# Designing a minibinder against a HIRAN domain-containing protein

The target is a HIRAN domain-containing protein from Erythrobacteraceae, possibly a single domain of it.

Target sequence: MLSALFRPLLGARNRAVRDAFAGNCKAIFLHGQGEFAVTVAGVARHQAAIRESVPASVDAGQPFACLAELVLDQGNGCSVAIGARVIGYCPAYLATRYREWLHEWRLEGAQVRCRAIIHTTANRSGEETLFAVKLDIEQPFKLTTIKPGA

Starting minibinder, 68 residues: MIIEIDPDMPFSEAIFLLLEELRKNPDYTFYITGPLKGSDEDTLDLTLEQKRGDESRSFTVEFRKKRR

Predicted starting complex, target first:
């Protein structure tokens, strides 16, 4: 049974599979346990971009589940993108671990995605509401066949 | 298990295609962990975990680039 699962990969003459890989379906997903324990840094400077990525229900206090993409910066950092817009950055410890992991797994250049949630932070005294973003990434990193949002 | 791939195929593409094929199997969830020891420019060794409910099995998968 398991050997039959790999047969199409071995006969990689299927042009349709290659063409699909070049498109929107080439994302690889990091597994998470649903803890959403990673706080995205720098979101305060990206509030307009986050606003463009969320439905109005987030203003009513309902968290919005979505996908984030991890994008290595030219330096040592790692940006977090939602809807092709940078909305913040990984904490430094995670960016370091992620860069090392990509090298070990030969995944440089891959589209790597994970689950994210966007929610409003509570404000007292009628102050402006700000968005916060959390990621669901299990460590040590592992890949999964589960597509978030299916 | 050894999977030979074209020398021009990046390992990232091989991993992606493996995940897509595994996803076609609705009875199981798969996780890929690794890499294992001994990888070089032409090989990548990974652990594949197959799960169904409380059942779990682990397999070693090696992508190996074909010689030209």

The site on the target combines hydrophobic helix residues (Leu2, Phe6, Val17, Phe21, Trp105), a strand from Lys26 to Phe29, and loops bearing His31, Arg106, Leu107 and Lys142 to Lys147.

None of these binders has been made or tested; all structures and outcomes are computed. Each step applies several swaps to the current lead, the best binder so far.

## Step 1

Does swapping glutamate 20 to aspartate, proline 35 to tyrosine and leucine 44 to histidine undermine the starting design's predicted binding?

Result: Yes, severely. Binder Pro35 originally rests against target Glu104 and Trp105, and binder Leu44 against target Arg106, while position 20 has no lasting contact. The variant cannot be placed reliably, so damage to this patch is only an inference.

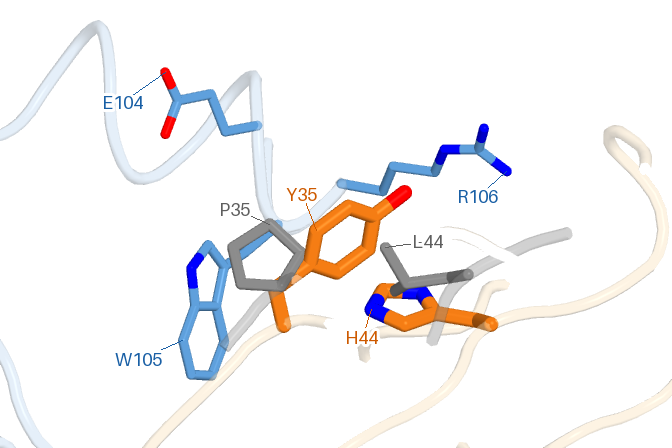
Leucine 44 to histidine and proline 35 to tyrosine, with old side chains gray, new ones orange, and target Glu104, Trp105 and Arg106 blue. In every panel, a dashed line is a polar contact in that particular model; the text follows the consensus of the predictions, so the two can differ.

## Step 2

Is affinity likely to rise or fall on swapping phenylalanine 11 to aspartate, isoleucine 15 to leucine, glycine 34 to phenylalanine and phenylalanine 63 to tyrosine?

Result: Likely to fall steeply. No dependable complex emerges. In the current lead, Phe11 meets target Arg106, Ile15 meets target Leu107, and the Gly34 backbone hydrogen-bonds to target Trp105. A ring may not fit where that glycine sits.

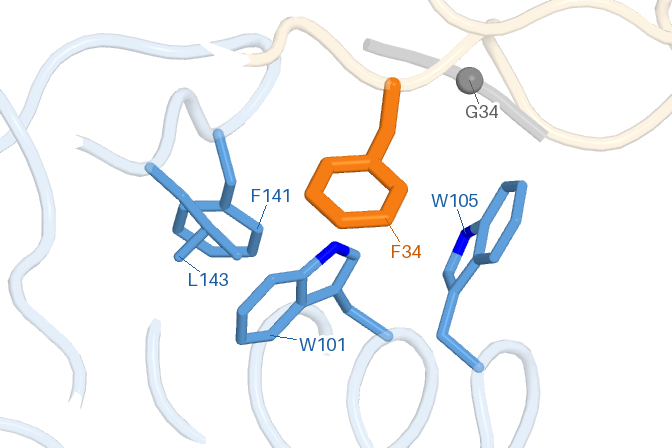
Glycine 34 to phenylalanine, with target Trp101, Trp105, Phe141 and Leu143.

## Step 3

After swapping isoleucine 32 to methionine and leucine 44 to aspartate, would the modelled complex be more or less stable?

Result: Less stable. Binder Ile32 normally lies against target Trp105 and pairs its backbone with target Leu143. The variant's placement is uncertain, but flexible methionine and short, charged aspartate may cover target Trp105 and Arg106 less well.

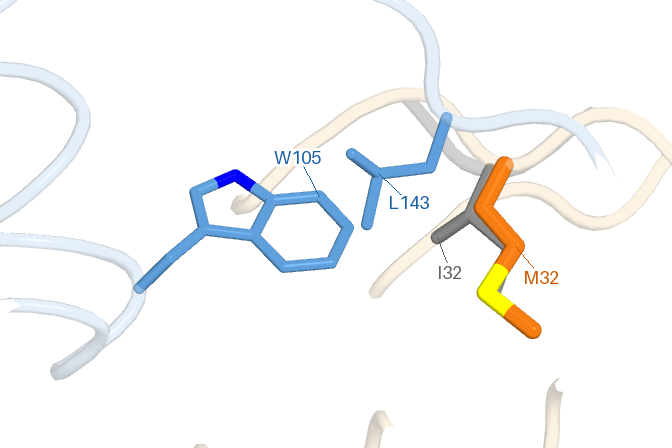
Isoleucine 32 to methionine, with target Trp105 and Leu143.

## Step 4

Up, down or flat: predicted binding after swapping arginine 23 to glutamate and glutamine 50 to glutamate?

Result: Down. Arg23, on the binder's helix, hydrogen-bonds to the backbone of target Thr145 and leans on target Lys147. Glutamate, a poor hydrogen-bond donor, merely grazes that threonine, and position 50 loses its faint touch on target Leu2. A new backbone hydrogen bond from binder Phe30 to target Thr144 apparently cannot compensate.

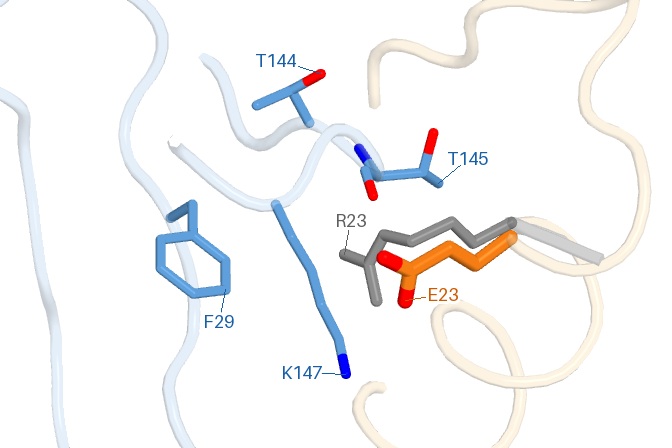
Arginine 23 to glutamate, with target Thr144, Thr145 and Lys147.

## Step 5

Does swapping isoleucine 3 to valine, serine 12 to glutamate and leucine 44 to arginine improve or worsen predicted binding?

Result: It worsens it greatly. Binder Ile3 starts among target Phe6, Leu9 and Leu10, and binder Ser12 beside target Leu107. With no trustworthy new structure, the possible causes include lost hydrophobic coverage, crowding by glutamate, and repulsion between the new arginine and target Arg106.

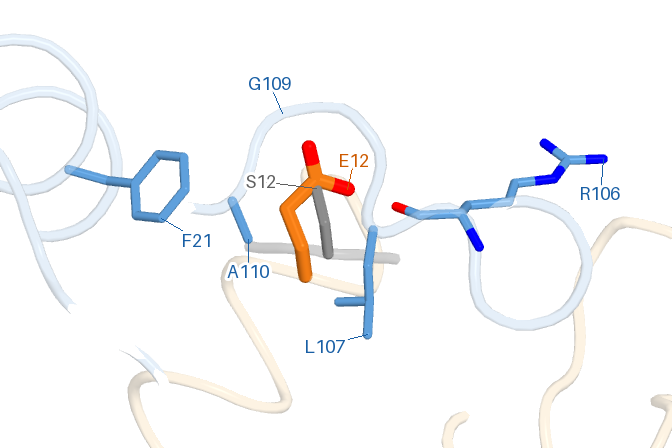
Serine 12 to glutamate, with target Phe21, Arg106, Leu107 and Ala110.

## Step 6

Is a stronger or weaker binder expected from swapping phenylalanine 11 to glutamine, phenylalanine 16 to arginine and leucine 44 to tyrosine?

Result: A much weaker one is expected. Binder Phe16 nestles among target Phe21, Cys25, Lys26 and Ile28. That largely nonpolar surface probably suits arginine poorly, though the variant has no reliable placement and both other swaps alter residues touching target Arg106.

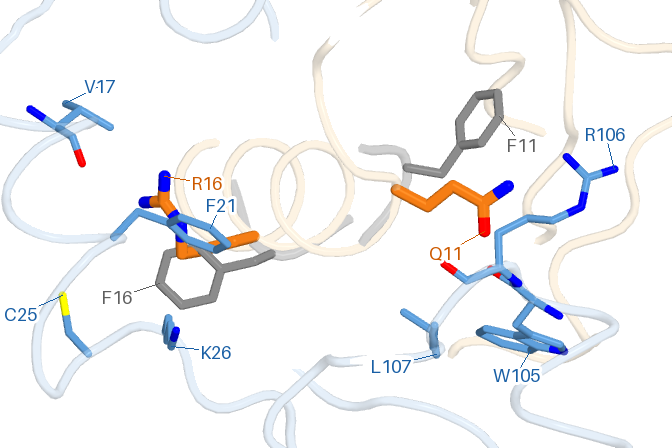
Phenylalanine 16 to arginine and phenylalanine 11 to glutamine, overlaid on the earlier pose, with target Phe21, Cys25, Lys26 and Arg106.

## Step 7

Does swapping glutamate 13 to aspartate, glutamate 21 to glutamine and arginine 23 to tyrosine undermine the current lead's predicted binding?

Result: Yes, it undermines it. Binder Tyr23 still meets target Thr145 and Lys147 but lacks arginine's hydrogen bond, a plausible cost. The shorter binder Asp13 lets go of target Phe21, and binder Leu44 loses target Arg106. Position 21 stays against target Pro8.

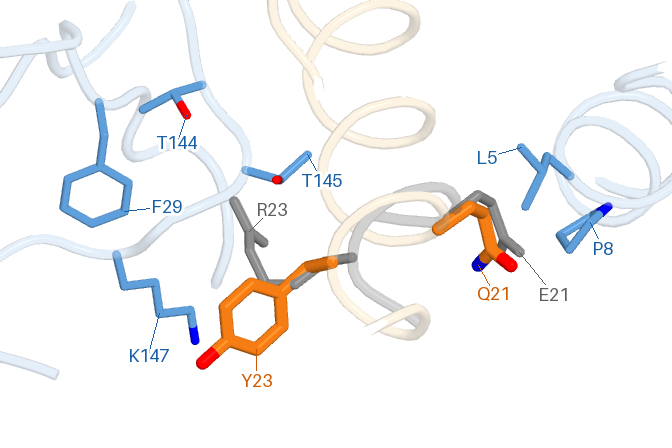
Arginine 23 to tyrosine and glutamate 21 to glutamine, with target Pro8, Thr145 and Lys147.

## Step 8

Is the binder likely to gain or lose affinity on swapping glutamate 21 to phenylalanine, arginine 23 to serine and glutamine 50 to asparagine?

Result: Likely to lose a great deal. The variant finds no convincing position. Serine is probably too short to reach target Thr145 as arginine does, and phenylalanine may sit awkwardly beside target Pro8.

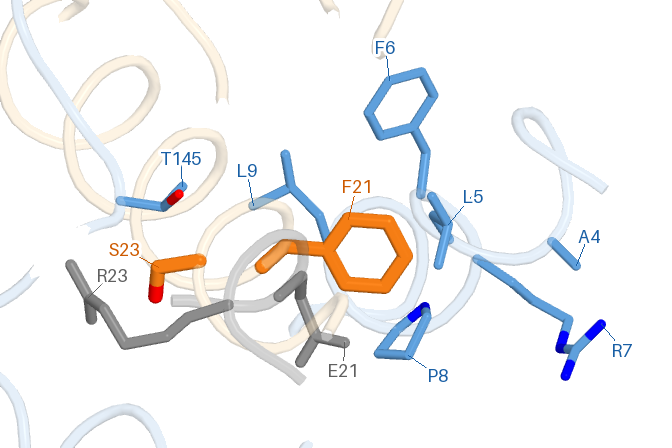
Glutamate 21 to phenylalanine and arginine 23 to serine, overlaid on the earlier pose, with target Leu5, Pro8 and Thr145.

## Step 9

Would swapping serine 12 to alanine, tyrosine 31 to isoleucine and aspartate 40 to threonine make the modelled complex more or less stable?

Result: About equally stable. Binder Ala12 keeps target Leu107, and binder Thr40 keeps the backbone hydrogen bond to target Arg106. Binder Ile31 retains target His31 and Lys142 while giving up Thr144. Preserving most contacts may explain the tie, and the starting design remains the current lead.

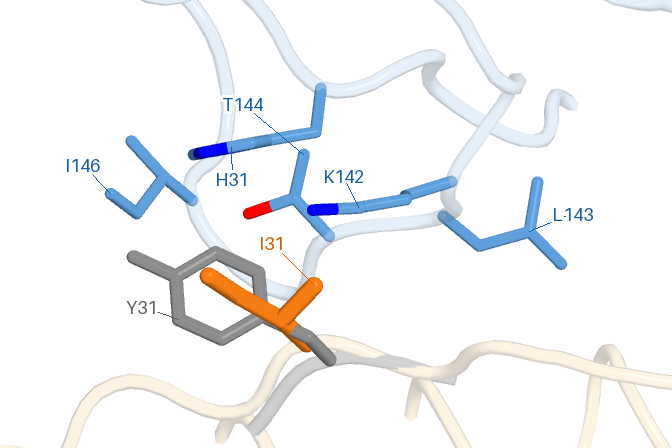
Tyrosine 31 to isoleucine, with target His31, Lys142 and Thr144.

## Step 10

Up, down or flat: predicted binding after swapping isoleucine 32 to leucine and aspartate 40 to threonine?

Result: Up. Both positions keep their contacts, and binder Ile15 now reaches target Trp105. Leucine branches farther from the backbone than isoleucine and may fit better against that ring, although neither swap is tried alone. Both are carried forward.

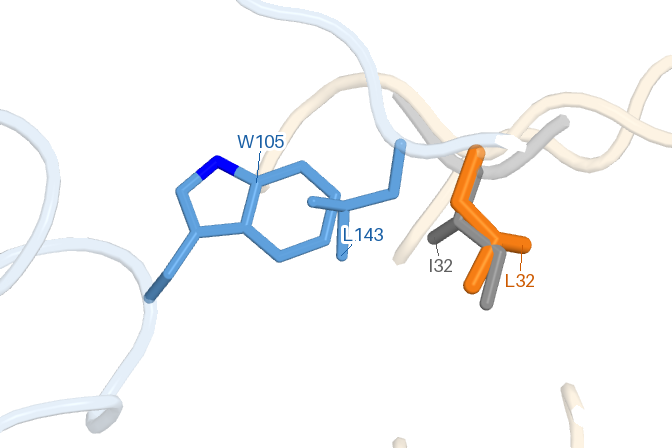
Isoleucine 32 to leucine, with target Trp105 and Leu143.

## Step 11

Does swapping proline 35 to glycine and threonine 43 to isoleucine improve or worsen predicted binding?

Result: It worsens it sharply. Binder Gly35 only brushes target Trp105, which also loses its hydrogen bond with binder Gly34 and its contact with binder Ile15. Position 43 still skims target Arg106. Proline's rigid ring probably provides both a contact surface and the loop's shape.

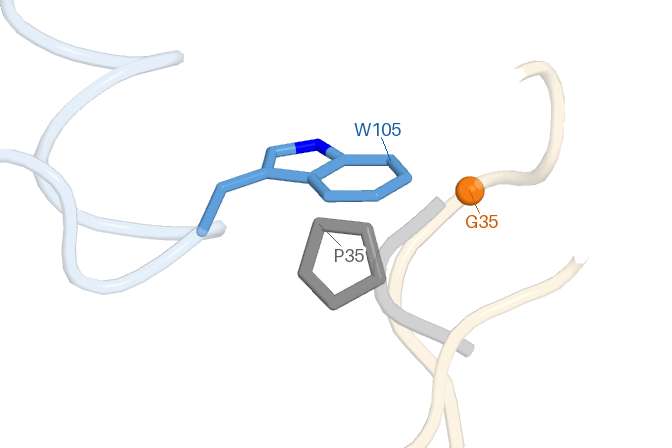
Proline 35 to glycine beside target Trp105, with the old binder overlaid on the new pose.

## Step 12

Is a stronger or weaker binder expected from swapping tyrosine 31 to isoleucine, threonine 33 to serine and arginine 67 to proline?

Result: A stronger one is expected. Binder Ile31 and Ser33 still meet target Lys142, and position 67 stays out of contact. Binder Phe30 gains a backbone hydrogen bond to target Thr144, while binder Ile15 loses target Trp105. Smaller side chains may let the strand settle closer, though that bond also appears in the unsuccessful step 4. All three swaps join the current lead.

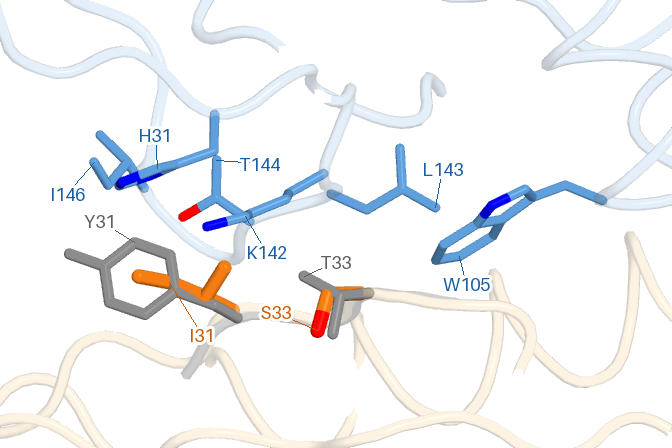
Tyrosine 31 to isoleucine and threonine 33 to serine, with target His31, Lys142 and Thr144.

## Step 13

Does swapping arginine 23 to lysine and tyrosine 28 to threonine undermine the current lead's predicted binding?

Result: No, it keeps pace. Binder Lys23 rests on target Thr145 without the hydrogen bond, and position 28 remains marginal. A long, positive side chain may therefore matter more than the bond itself. The current lead is unchanged.

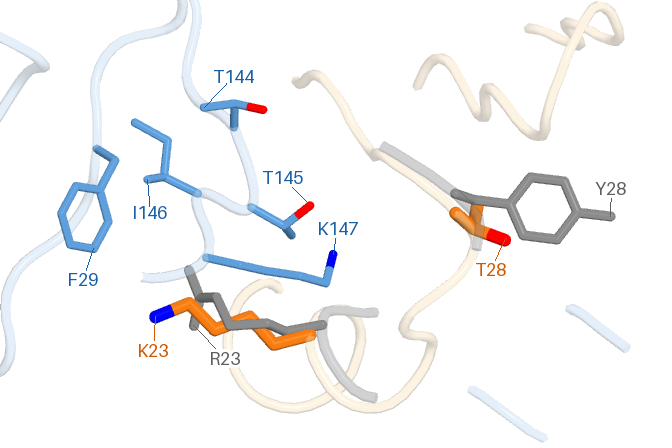
Arginine 23 to lysine and tyrosine 28 to threonine, with target Thr145 and Lys147.

## Step 14

Is affinity likely to rise or fall on swapping serine 12 to alanine, leucine 18 to phenylalanine, arginine 23 to lysine and serine 58 to threonine?

Result: Likely to rise. Binder Phe18 takes over leucine's contact with target Phe6, pairing two aromatic rings. This is a plausible but unisolated source of the gain, since binder Ala12 and Lys23 behave as in the neutral steps 9 and 13, and position 58 has no lasting contact. All four swaps are kept.

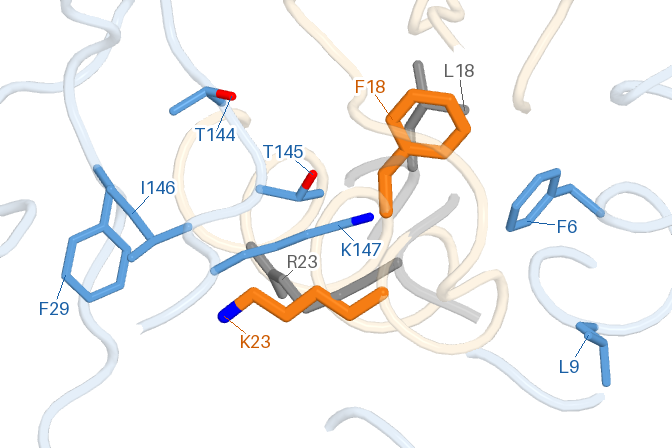
Arginine 23 to lysine and leucine 18 to phenylalanine, with target Phe6, Leu9 and Thr145.

## Step 15

Would swapping serine 39 to threonine, aspartate 45 to valine and arginine 68 to glutamine make the modelled complex more or less stable?

Result: About equally stable. Position 39 grazes target Arg106 before and after, and the other two lie outside the interface. Binder Leu44 slips off that arginine at no evident cost. These swaps are not kept.

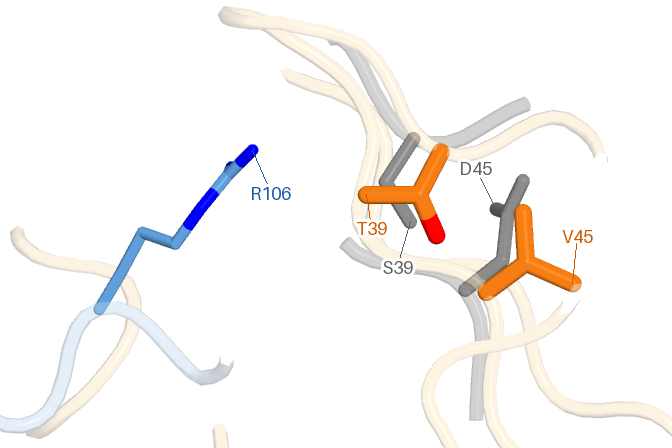
Serine 39 to threonine and aspartate 45 to valine, with target Arg106.

## Step 16

Up, down or flat: predicted binding after swapping glutamate 13 to aspartate, phenylalanine 18 to tryptophan, isoleucine 31 to glutamate and phenylalanine 59 to methionine?

Result: Far down. Binder Glu31 gains a salt bridge to target Lys142 and a hydrogen bond to target His31, but binder Phe30 loses its bond to target Thr144. Position 59 nearly releases target Leu2, position 13 shifts from target Arg18 to Phe21, and tryptophan may be too bulky against target Phe6. The new polar contacts, which compete with water, apparently cannot offset these changes.

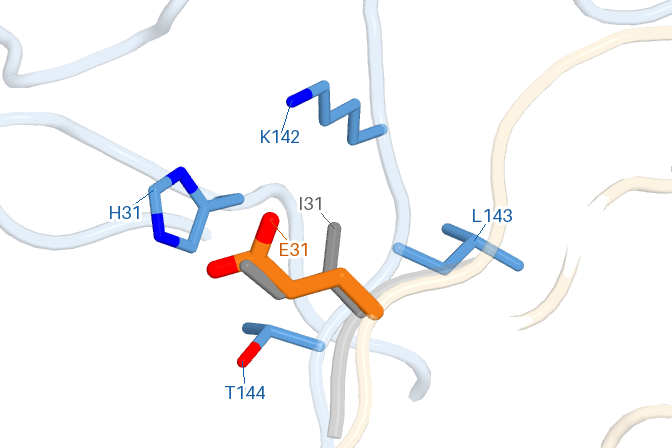
Isoleucine 31 to glutamate, with target His31, Lys142 and Thr144.

## Step 17

Does swapping leucine 17 to isoleucine, aspartate 27 to glutamate, phenylalanine 30 to leucine and leucine 44 to glutamate improve or worsen predicted binding?

Result: It worsens it greatly. In the current lead, Leu17 touches target Val17, Phe30 lies along target Thr144 and Thr145, and Leu44 covers target Trp105 and Arg106. The variant's arrangement is unresolved, but losing the ring may unsettle the strand pairing, and glutamate removes hydrophobic cover.

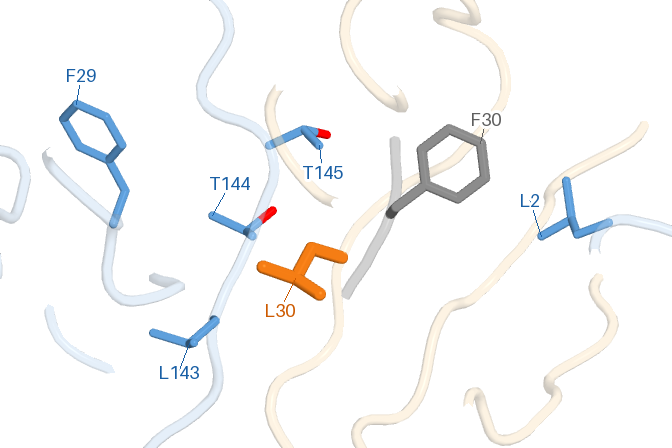
Phenylalanine 30 to leucine, overlaid on the earlier pose, with target Leu143, Thr144 and Thr145.

## Step 18

Is a stronger or weaker binder expected from swapping phenylalanine 16 to tyrosine, aspartate 27 to glutamine and glycine 34 to valine?

Result: A much weaker one is expected. Binder Tyr16 loses target Ala27 and Ile28, perhaps because its hydroxyl fits poorly. Binder Val34 touches target Trp105 without glycine's hydrogen bond, and binder Pro35 comes away from target Glu104 and Trp105, suggesting a displaced loop. Position 27 only skims target Lys147.

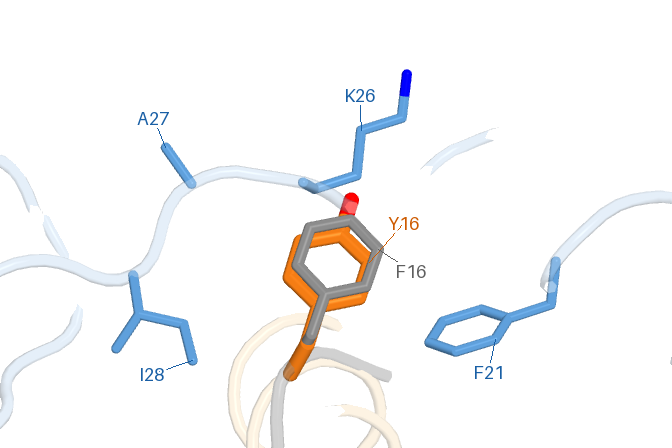
Phenylalanine 16 to tyrosine, with target Phe21, Lys26, Ala27 and Ile28.

## What this target wants from a binder

The best design comes from step 14, includes the swaps of steps 10 and 12, and is predicted to bind far better than the start.

Final sequence: MIIEIDPDMPFAEAIFLFLEELKKNPDYTFILSGPLKGSTEDTLDLTLEQKRGDESRTFTVEFRKKPR

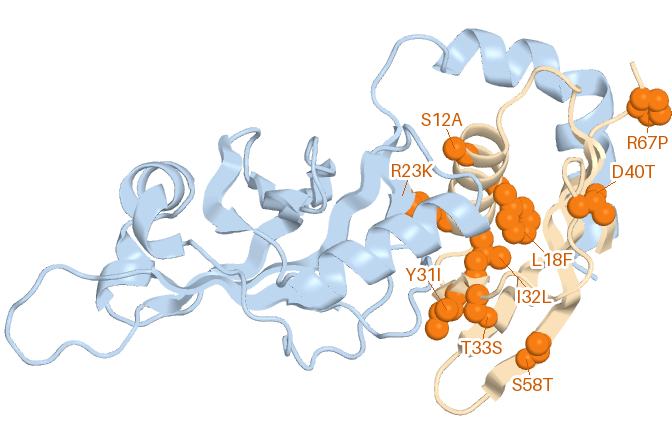
The final complex, with the target pale blue, the binder pale orange, and side chains that differ from the start as orange spheres.

The predictions favor a binder strand whose backbone pairs with target Leu143 and Thr145, carrying Phe30, Ile31, Leu32 and a small Ser33. Around target Trp105 and Arg106, they favor the binder's Gly34 and Pro35 loop, a backbone hydrogen bond from Thr40, and hydrophobic Leu44. Every variant replacing that leucine fares worse, although always alongside other swaps.

On the binder's helix, they favor Phe16 against target Phe21 and Ile28, Phe18 against target Phe6, a small residue at 12 beside target Leu107, and arginine or lysine at 23 beside target Thr145.

Because the swaps come in groups, the warnings are inferences. The predictions argue against polar or charged replacements at binder positions 11, 16 and 44, bulk at 34, flexibility at 35, and adding a salt bridge while sacrificing close nonpolar contact and backbone hydrogen bonds.